Scientist: The target is a carrier domain-containing protein from Gammaproteobacteria, possibly a single domain of it: MKDDIEKHLGQFWDKRALEIVDDPLSVDDLGAPMESVMAIEALVDIGKMLKVKIPVDVVIRNGGYETKEQFVKLVTSGILKHLKEKAHA

The starting design is a 79-residue minibinder: SKEEEEYLKEGDKITFKMFLESLRKKLKKKGIEVSEEMEKKLEKAYIKMAKEGRKGSLKLADKQFKKDLDEIIEEFANQ

This is the structural model for those sequences.
């Protein structure tokens, strides 16, 4: 479960960042941070995969994510915490 | 789907509240309080940015949002 979530989030990030890198002459000035609004779409995908509704306020932080490692670690940790709490309820 | 649209709509409200908390702190340092009327305009602009970013370029939608944000702040700072 953890590995599937991390793999998906890593692929989600790479698809976004790879599109920016593929056009270096007109490179997007973003430097590829993951905005909170974009991260919500990753939760839609994960929610479908796990057949659960993932609460945004538990998982998504203000200001988005600066690195792929940060995004993958923080979002996965939030999802797993939610699933653990749901299992005990 | 309709269920995904509702999920995204709720998510946008949540992330807007996070954004608004940060903005309130910055504007308080400048002596600007965010009224309920100002908050409604900010939320409308934020929701528009979220929808446009999902349809197309988030960078372009964010750029437009930053412009809308500046205009709203000027409107209420000059009141």
């Amino acid at each position: 479960m953890k590995d599937d979530i991390e793999k998906h989030l890593g692929q989600f990030w790479d698809k976004r960042a790879l599109e920016i890198v593929d056009d270096p002459l007109s490179v997007d000035d973003l430097g590829a941070p993951m905005e909170s609004v974009m991260a919500i779409e990753a939760l839609v995908d994960i929610g479908k995969m796990l057949k659960v509704k993932i609460p945004v306020d538990v998982v998504i932080r203000n200001g988005g994510y600066e690195t792929k490692e940060q995004f993958v670690k923080l979002v996965t940790s939030g999802i797993l915490k939610h699933l653990k709490e749901k299992a005990h309820a | 789907s309709k269920e995904e649209e509702e999920y995204l709509k709720e998510g946008d409200k949540i992330t807007f509240k996070m954004f608004l908390e940060s903005l309130r702190k910055k504007l308080k340092k400048k002596g600007i309080e965010v009224s309920e009327e100002m908050e409604k305009k900010l939320e409308k602009a934020y929701i528009k940015m979220a929808k446009e970013g999902r349809k197309g370029s988030l960078k372009l939608a964010d750029k437009q949002f930053k412009k809308d944000l500046d205009e709203i702040i000027e409107e209420f700072a000059n009141q």

Where do they meet?

Colleague: The binder's first helix lies along a hydrophobic patch that includes the target's helical residues Ile40, Val44 and Val56. Target Lys48 borders one end, and a loop carrying Asn62 lies toward the other. The binder's second helix reaches target Glu41, and its third reaches Asp29, Glu35 and Met38. All structures and outcomes here are inferred from computed predictions, and none is measured.

Scientist: Each trial modifies the running best. What does R54F, in the binder's second helix, do?

Colleague: It is predicted to weaken binding. Arg54 rests against target Glu41, whereas the phenylalanine variant cannot be placed reliably. An aromatic ring is probably a poor substitute for a positive charge beside that acid.

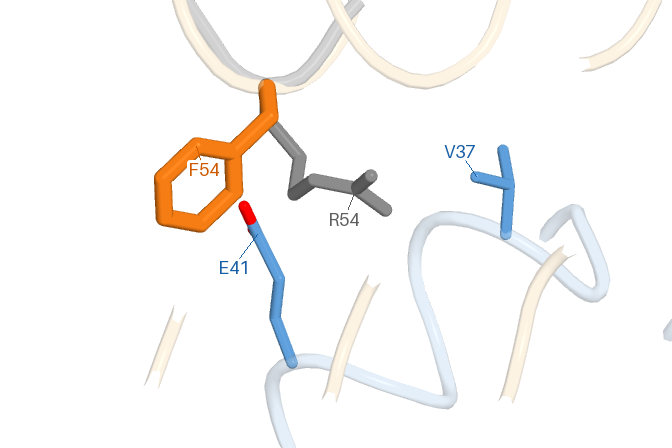
R54F overlaid on the earlier pose, with the old side chain gray, the new one orange, and target Val37 and Glu41 blue. Dashes in these pictures mark polar contacts in a single prediction; the description keeps to bonds found in a majority of the models.

Scientist: And Y7S, in the first helix?

Colleague: Predicted affinity is lower. Tyr7 spreads across target Ile40, Leu43, Val44, Lys53, Ile54 and Val56, and hydrogen bonds to the Ile54 backbone. Serine, apparently too short, makes no lasting contact. The binder shifts and finds contacts elsewhere, including target Met34 and Val37, but these do not compensate.

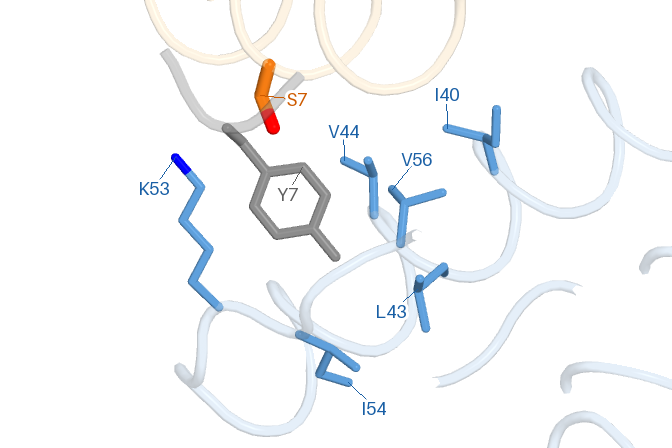
Y7S with target Ile40, Leu43, Val44, Lys53, Ile54 and Val56.

Scientist: How does A50L fare in the second helix?

Colleague: It is computed to be unfavorable. Ala50 only grazes target Val37, and with leucine no dependable arrangement emerges. There may be too little room for a larger side chain, though no new contacts are available to confirm that.

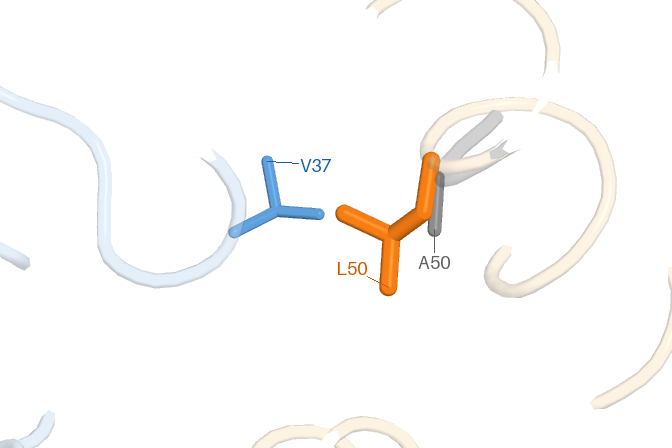
A50L overlaid on the earlier pose, beside target Val37.

Scientist: What about K59N, in the third helix?

Colleague: Predicted affinity is essentially unchanged, so the replacement is not kept. Lys59 forms a salt bridge with target Asp29, while asparagine merely brushes target Leu18. Binder Phe19 also gains a contact with target Leu30. Either the bridge contributes little or the new packing offsets its loss.

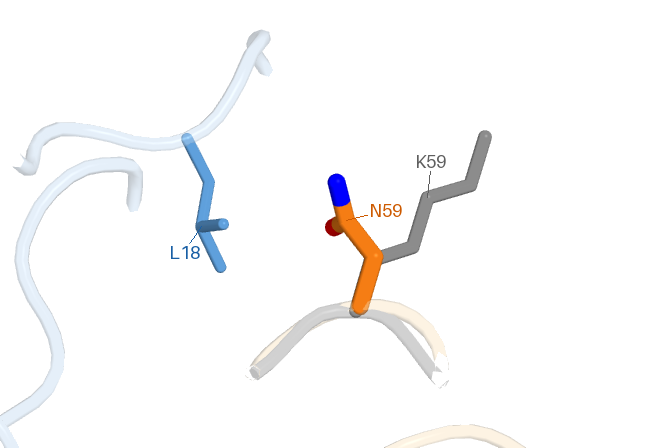
K59N near target Leu18, with the old binder overlaid on the new pose.

Scientist: And K59Y at the same position?

Colleague: That is predicted to destabilize the complex greatly. The design goes from having a bridge to target Asp29 to having no trustworthy placement. Since asparagine removes the charge without penalty, the bulky ring is the likelier cause.

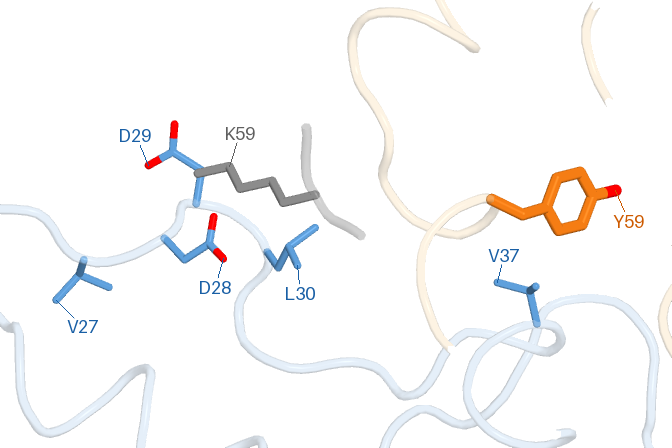
K59Y overlaid on the earlier pose, with target Val27, Asp28, Asp29, Leu30 and Val37.

Scientist: Back in the second helix, what comes of R54I?

Colleague: It is inferior by the score. Arginine's contact with target Glu41 gives way to an uncertain docking. Isoleucine has neither the reach nor the charge that would suit a carboxylate.

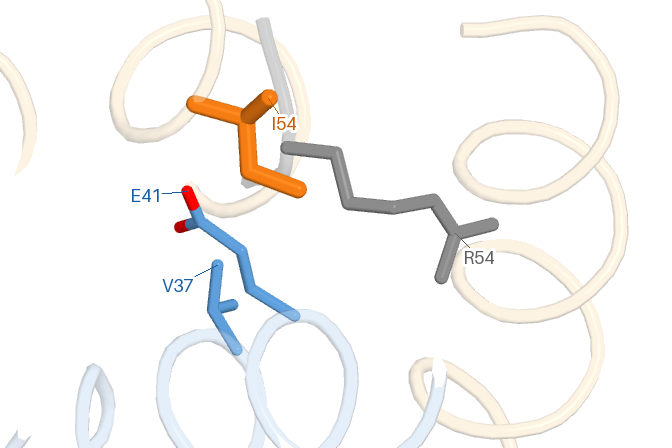
R54I with target Val37 and Glu41.

Scientist: How does R54L compare with the running best?

Colleague: Predicted affinity is lower here too, and the binder's position is again unresolved. Leucine branches farther from the backbone and suits helices better than isoleucine, which suggests that the shared problem is losing arginine beside target Glu41.

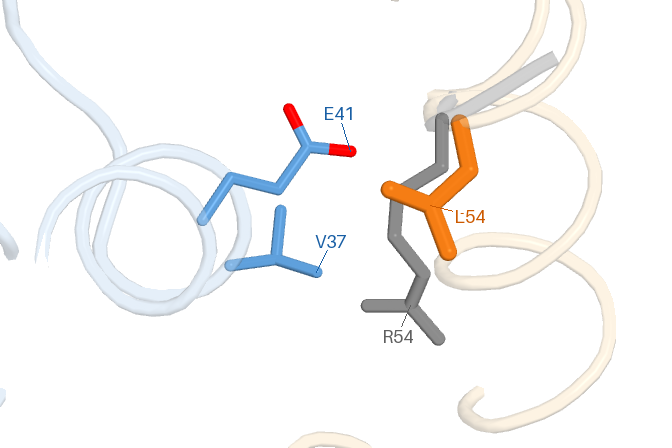
R54L overlaid on the earlier pose, near target Val37 and Glu41.

Scientist: What happens with T15P, in the first helix?

Colleague: It is computed to be strongly unfavorable. Thr15 sits against target Ser36 and Ile40, and the proline variant has no reliable fit. Proline lacks the backbone hydrogen needed for helical hydrogen bonding, so it probably distorts the main contact helix.

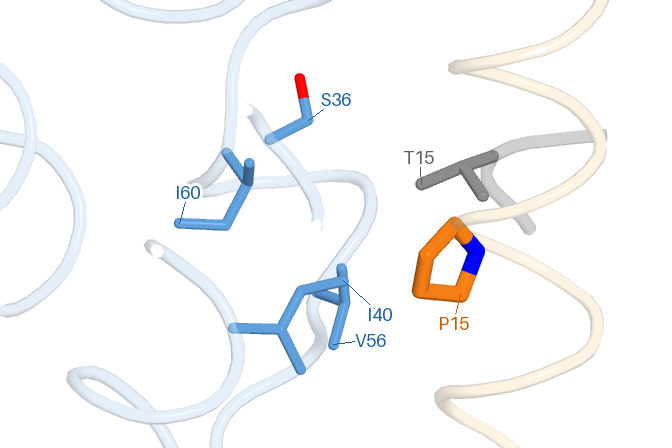
T15P with target Ser36, Ile40, Val56 and Ile60.

Scientist: And Y7V, earlier in that helix?

Colleague: The replacement is predicted to weaken binding. Tyrosine covers the hydrophobic patch and bonds to the backbone of target Ile54, while valine leaves the docking in doubt. Together with serine, this suggests that a small side chain falls short whether polar or nonpolar.

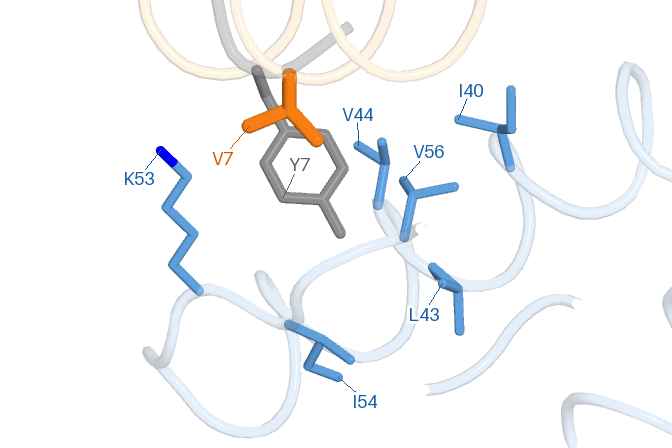
Y7V with target Ile40, Leu43, Val44, Lys53, Ile54 and Val56.

Scientist: Next door, what does L8I do?

Colleague: It is predicted to stabilize the complex, and this variant takes over from the start as the running best. Leu8 touches target Ile40 and Val44, while isoleucine keeps only Val44. The binder shifts, giving up other contacts with target Ile40 and Met38, but its Phe19 and Leu23 now meet target Leu30, and Phe19 also meets Pro33. The benefit may come from this distant hydrophobic packing.

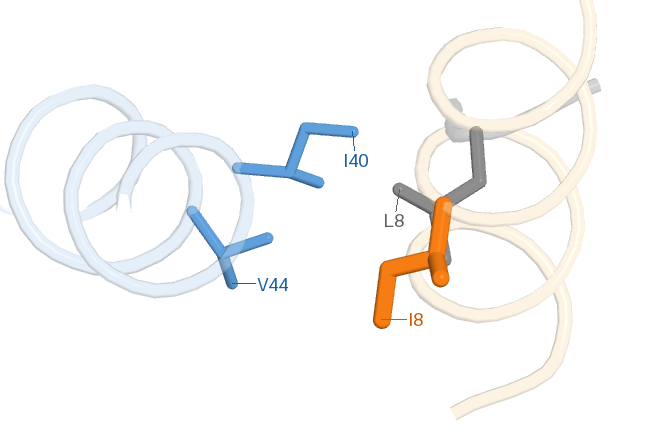
L8I with target Ile40 and Val44.

Scientist: With Ile8 in place, what is the effect of R54G?

Colleague: Predicted affinity is far lower. In the running best, Arg54 lies against target Val37 and Glu41, hydrogen bonding to the former's backbone and forming a salt bridge with the latter. With glycine, no credible complex emerges. Removing the side chain forfeits those interactions and may also loosen the second helix.

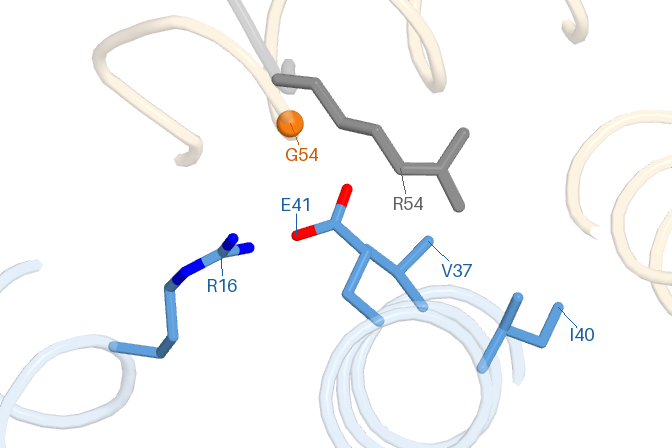
R54G with target Arg16, Val37, Ile40 and Glu41.

Scientist: How about K26L, late in the first helix?

Colleague: It is computed to be about neutral and is not carried forward. Both side chains lean on target Leu30. Lysine's hydrocarbon stem presumably does much the same job there as leucine.

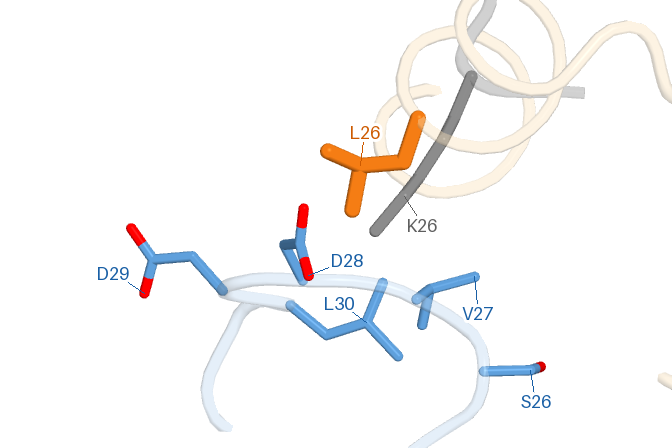
K26L beside the target stretch from Ser26 to Leu30.

Scientist: And S22K, one helical turn earlier?

Colleague: That is predicted to destabilize the complex. Ser22 touches target Leu30 and hydrogen bonds to Asn62, whereas lysine only skims target Asp29, Leu30, Asn62 and Gly63. The binder moves, gaining contact with target Val37 and losing some with Pro33 and Leu30. A short hydroxyl side chain seems to fit these loops better than a long, charged one.

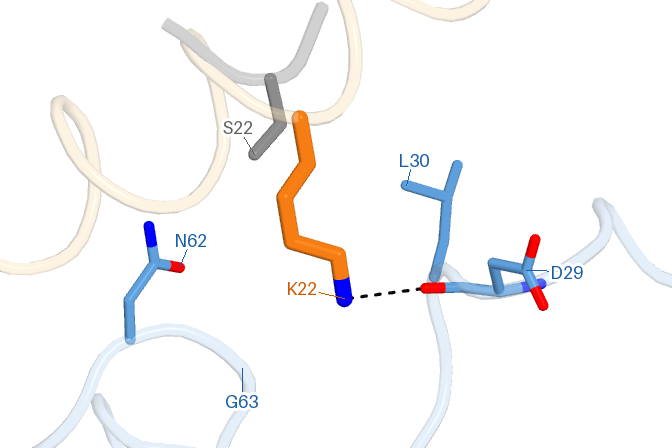
S22K with target Asp29, Leu30, Asn62 and Gly63.

Scientist: What follows from L58Y, in the third helix?

Colleague: It is predicted to strengthen binding and joins L8I in the running best. Leu58 contacts target Arg16, Met34 and Val37, with a backbone hydrogen bond to Glu19. Tyrosine lies against target Arg16 and Met38 and hydrogen bonds to Glu41, so a ring with a polar tip plausibly suits this mixed surface. The binder also shifts, which may contribute: its Thr15 and Tyr46 reach target Val37, while some packing on target Leu30, Pro33 and Asp57 disappears.

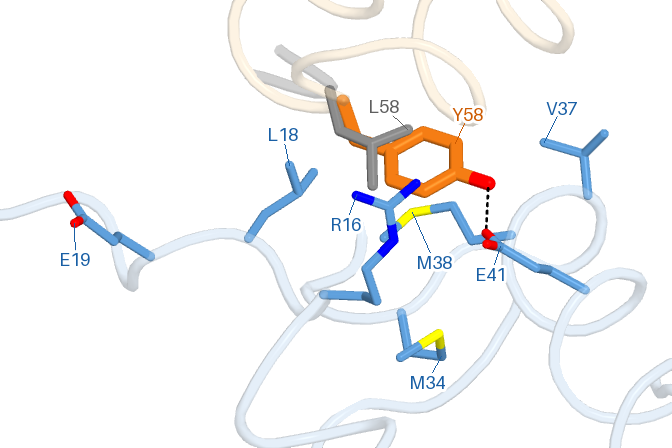
L58Y with target residues including Arg16, Glu19, Met34, Val37, Met38 and Glu41.

Scientist: On that background, how does T15L do in the first helix?

Colleague: It is inferior by the score. Leucine retains threonine's contacts with target Ser36, Val37 and Ile40 and adds Val56 and Ile60. However, the binder is displaced: its Ile14 leaves target Val56, its Met49 leaves Val37, and its Arg54 loses a backbone hydrogen bond to Arg16. The extra local packing seems to cost more elsewhere than it gains.

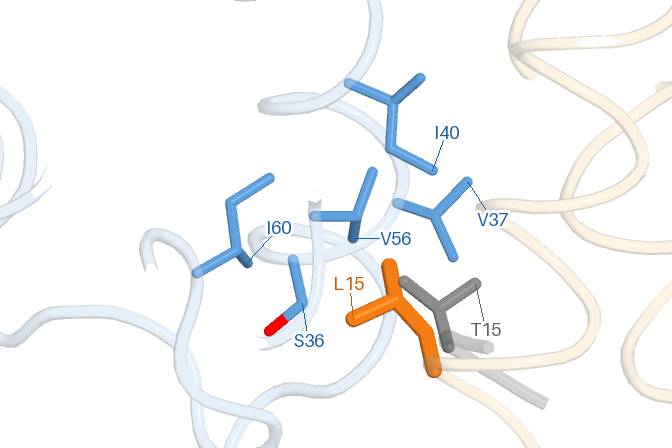
T15L with target Ser36, Val37, Ile40, Val56 and Ile60.

Scientist: What about G11M, in the same helix?

Colleague: The change is computed to be unfavorable. Gly11 scarcely reaches target Ile40 and Val56, and methionine settles against both. But binder Tyr7 loses its hold on target Val44 and Val56, so methionine may be competing for the space that the ring needs.

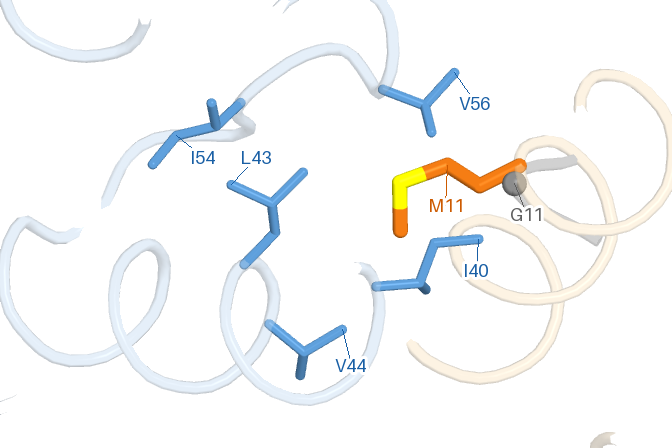
G11M with target Ile40, Leu43, Val44, Ile54 and Val56.

Scientist: And I8Y, also in the first helix?

Colleague: Predicted affinity is higher, making this the running best. Where isoleucine touches only target Val44, tyrosine spans Ile40, Glu41 and Val44, and binder Tyr7 regains target Ile40. The broad ring probably covers the boundary between the hydrophobic patch and its acidic edge without crowding its neighbor.

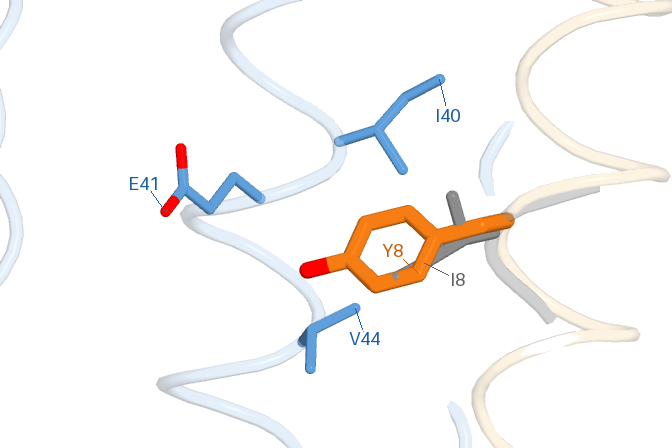
I8Y with target Ile40, Glu41 and Val44.

Scientist: Farther along that helix, what does E21H do?

Colleague: It is about level by the score, so Glu21 stays. Glutamate has only a glancing contact with target Asn62, and histidine has no consistent partner, as might be expected of a peripheral position.

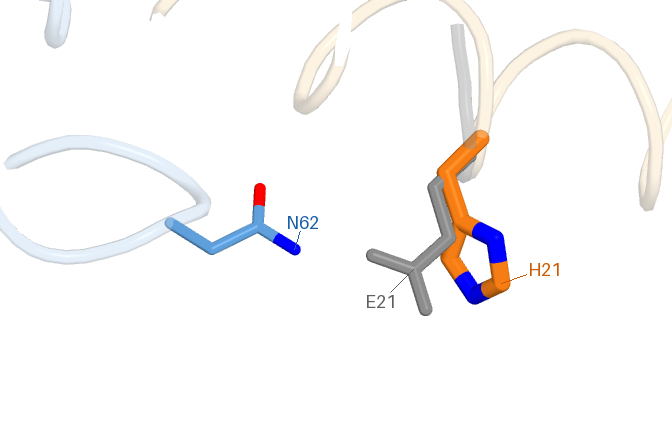
E21H near target Asn62.

Scientist: Which design is best overall?

Colleague: The one carrying L8Y/L58Y relative to the start. Its predicted affinity is far higher, and its interface is modelled with confidence. Its sequence is: SKEEEEYYKEGDKITFKMFLESLRKKLKKKGIEVSEEMEKKLEKAYIKMAKEGRKGSYKLADKQFKKDLDEIIEEFANQ

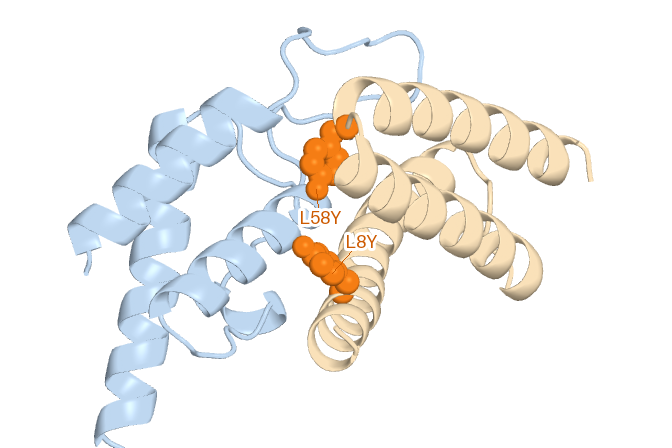
The whole final complex, with the target pale blue, the binder pale orange and the L8Y/L58Y side chains as orange spheres.

Scientist: So what does this target want from a binder?

Colleague: The predictions favor tyrosines at binder positions 7 and 8 to cover target Ile40 and Val44, with Tyr7 also bonding to the backbone of target Ile54. Around target Glu41, they favor the long, positive side chain of binder Arg54 and the hydrogen-bonding ring of binder Tyr58. Backbone groups in the binder's second helix also engage target Arg16.

Along the first helix, they favor compact residues: Gly11 to leave room for Tyr7, Thr15 against target Ser36, Val37 and Ile40, and Ser22 to bond with target Asn62. Binder positions 21, 26 and 59 each tolerate a replacement without predicted gain. The predictions argue against shrinking Tyr7, exchanging Arg54 for a hydrophobic residue or glycine, putting proline at 15, and adding bulk at 11, 15, 22, 50 or 59, even where the larger side chain touches more of the target.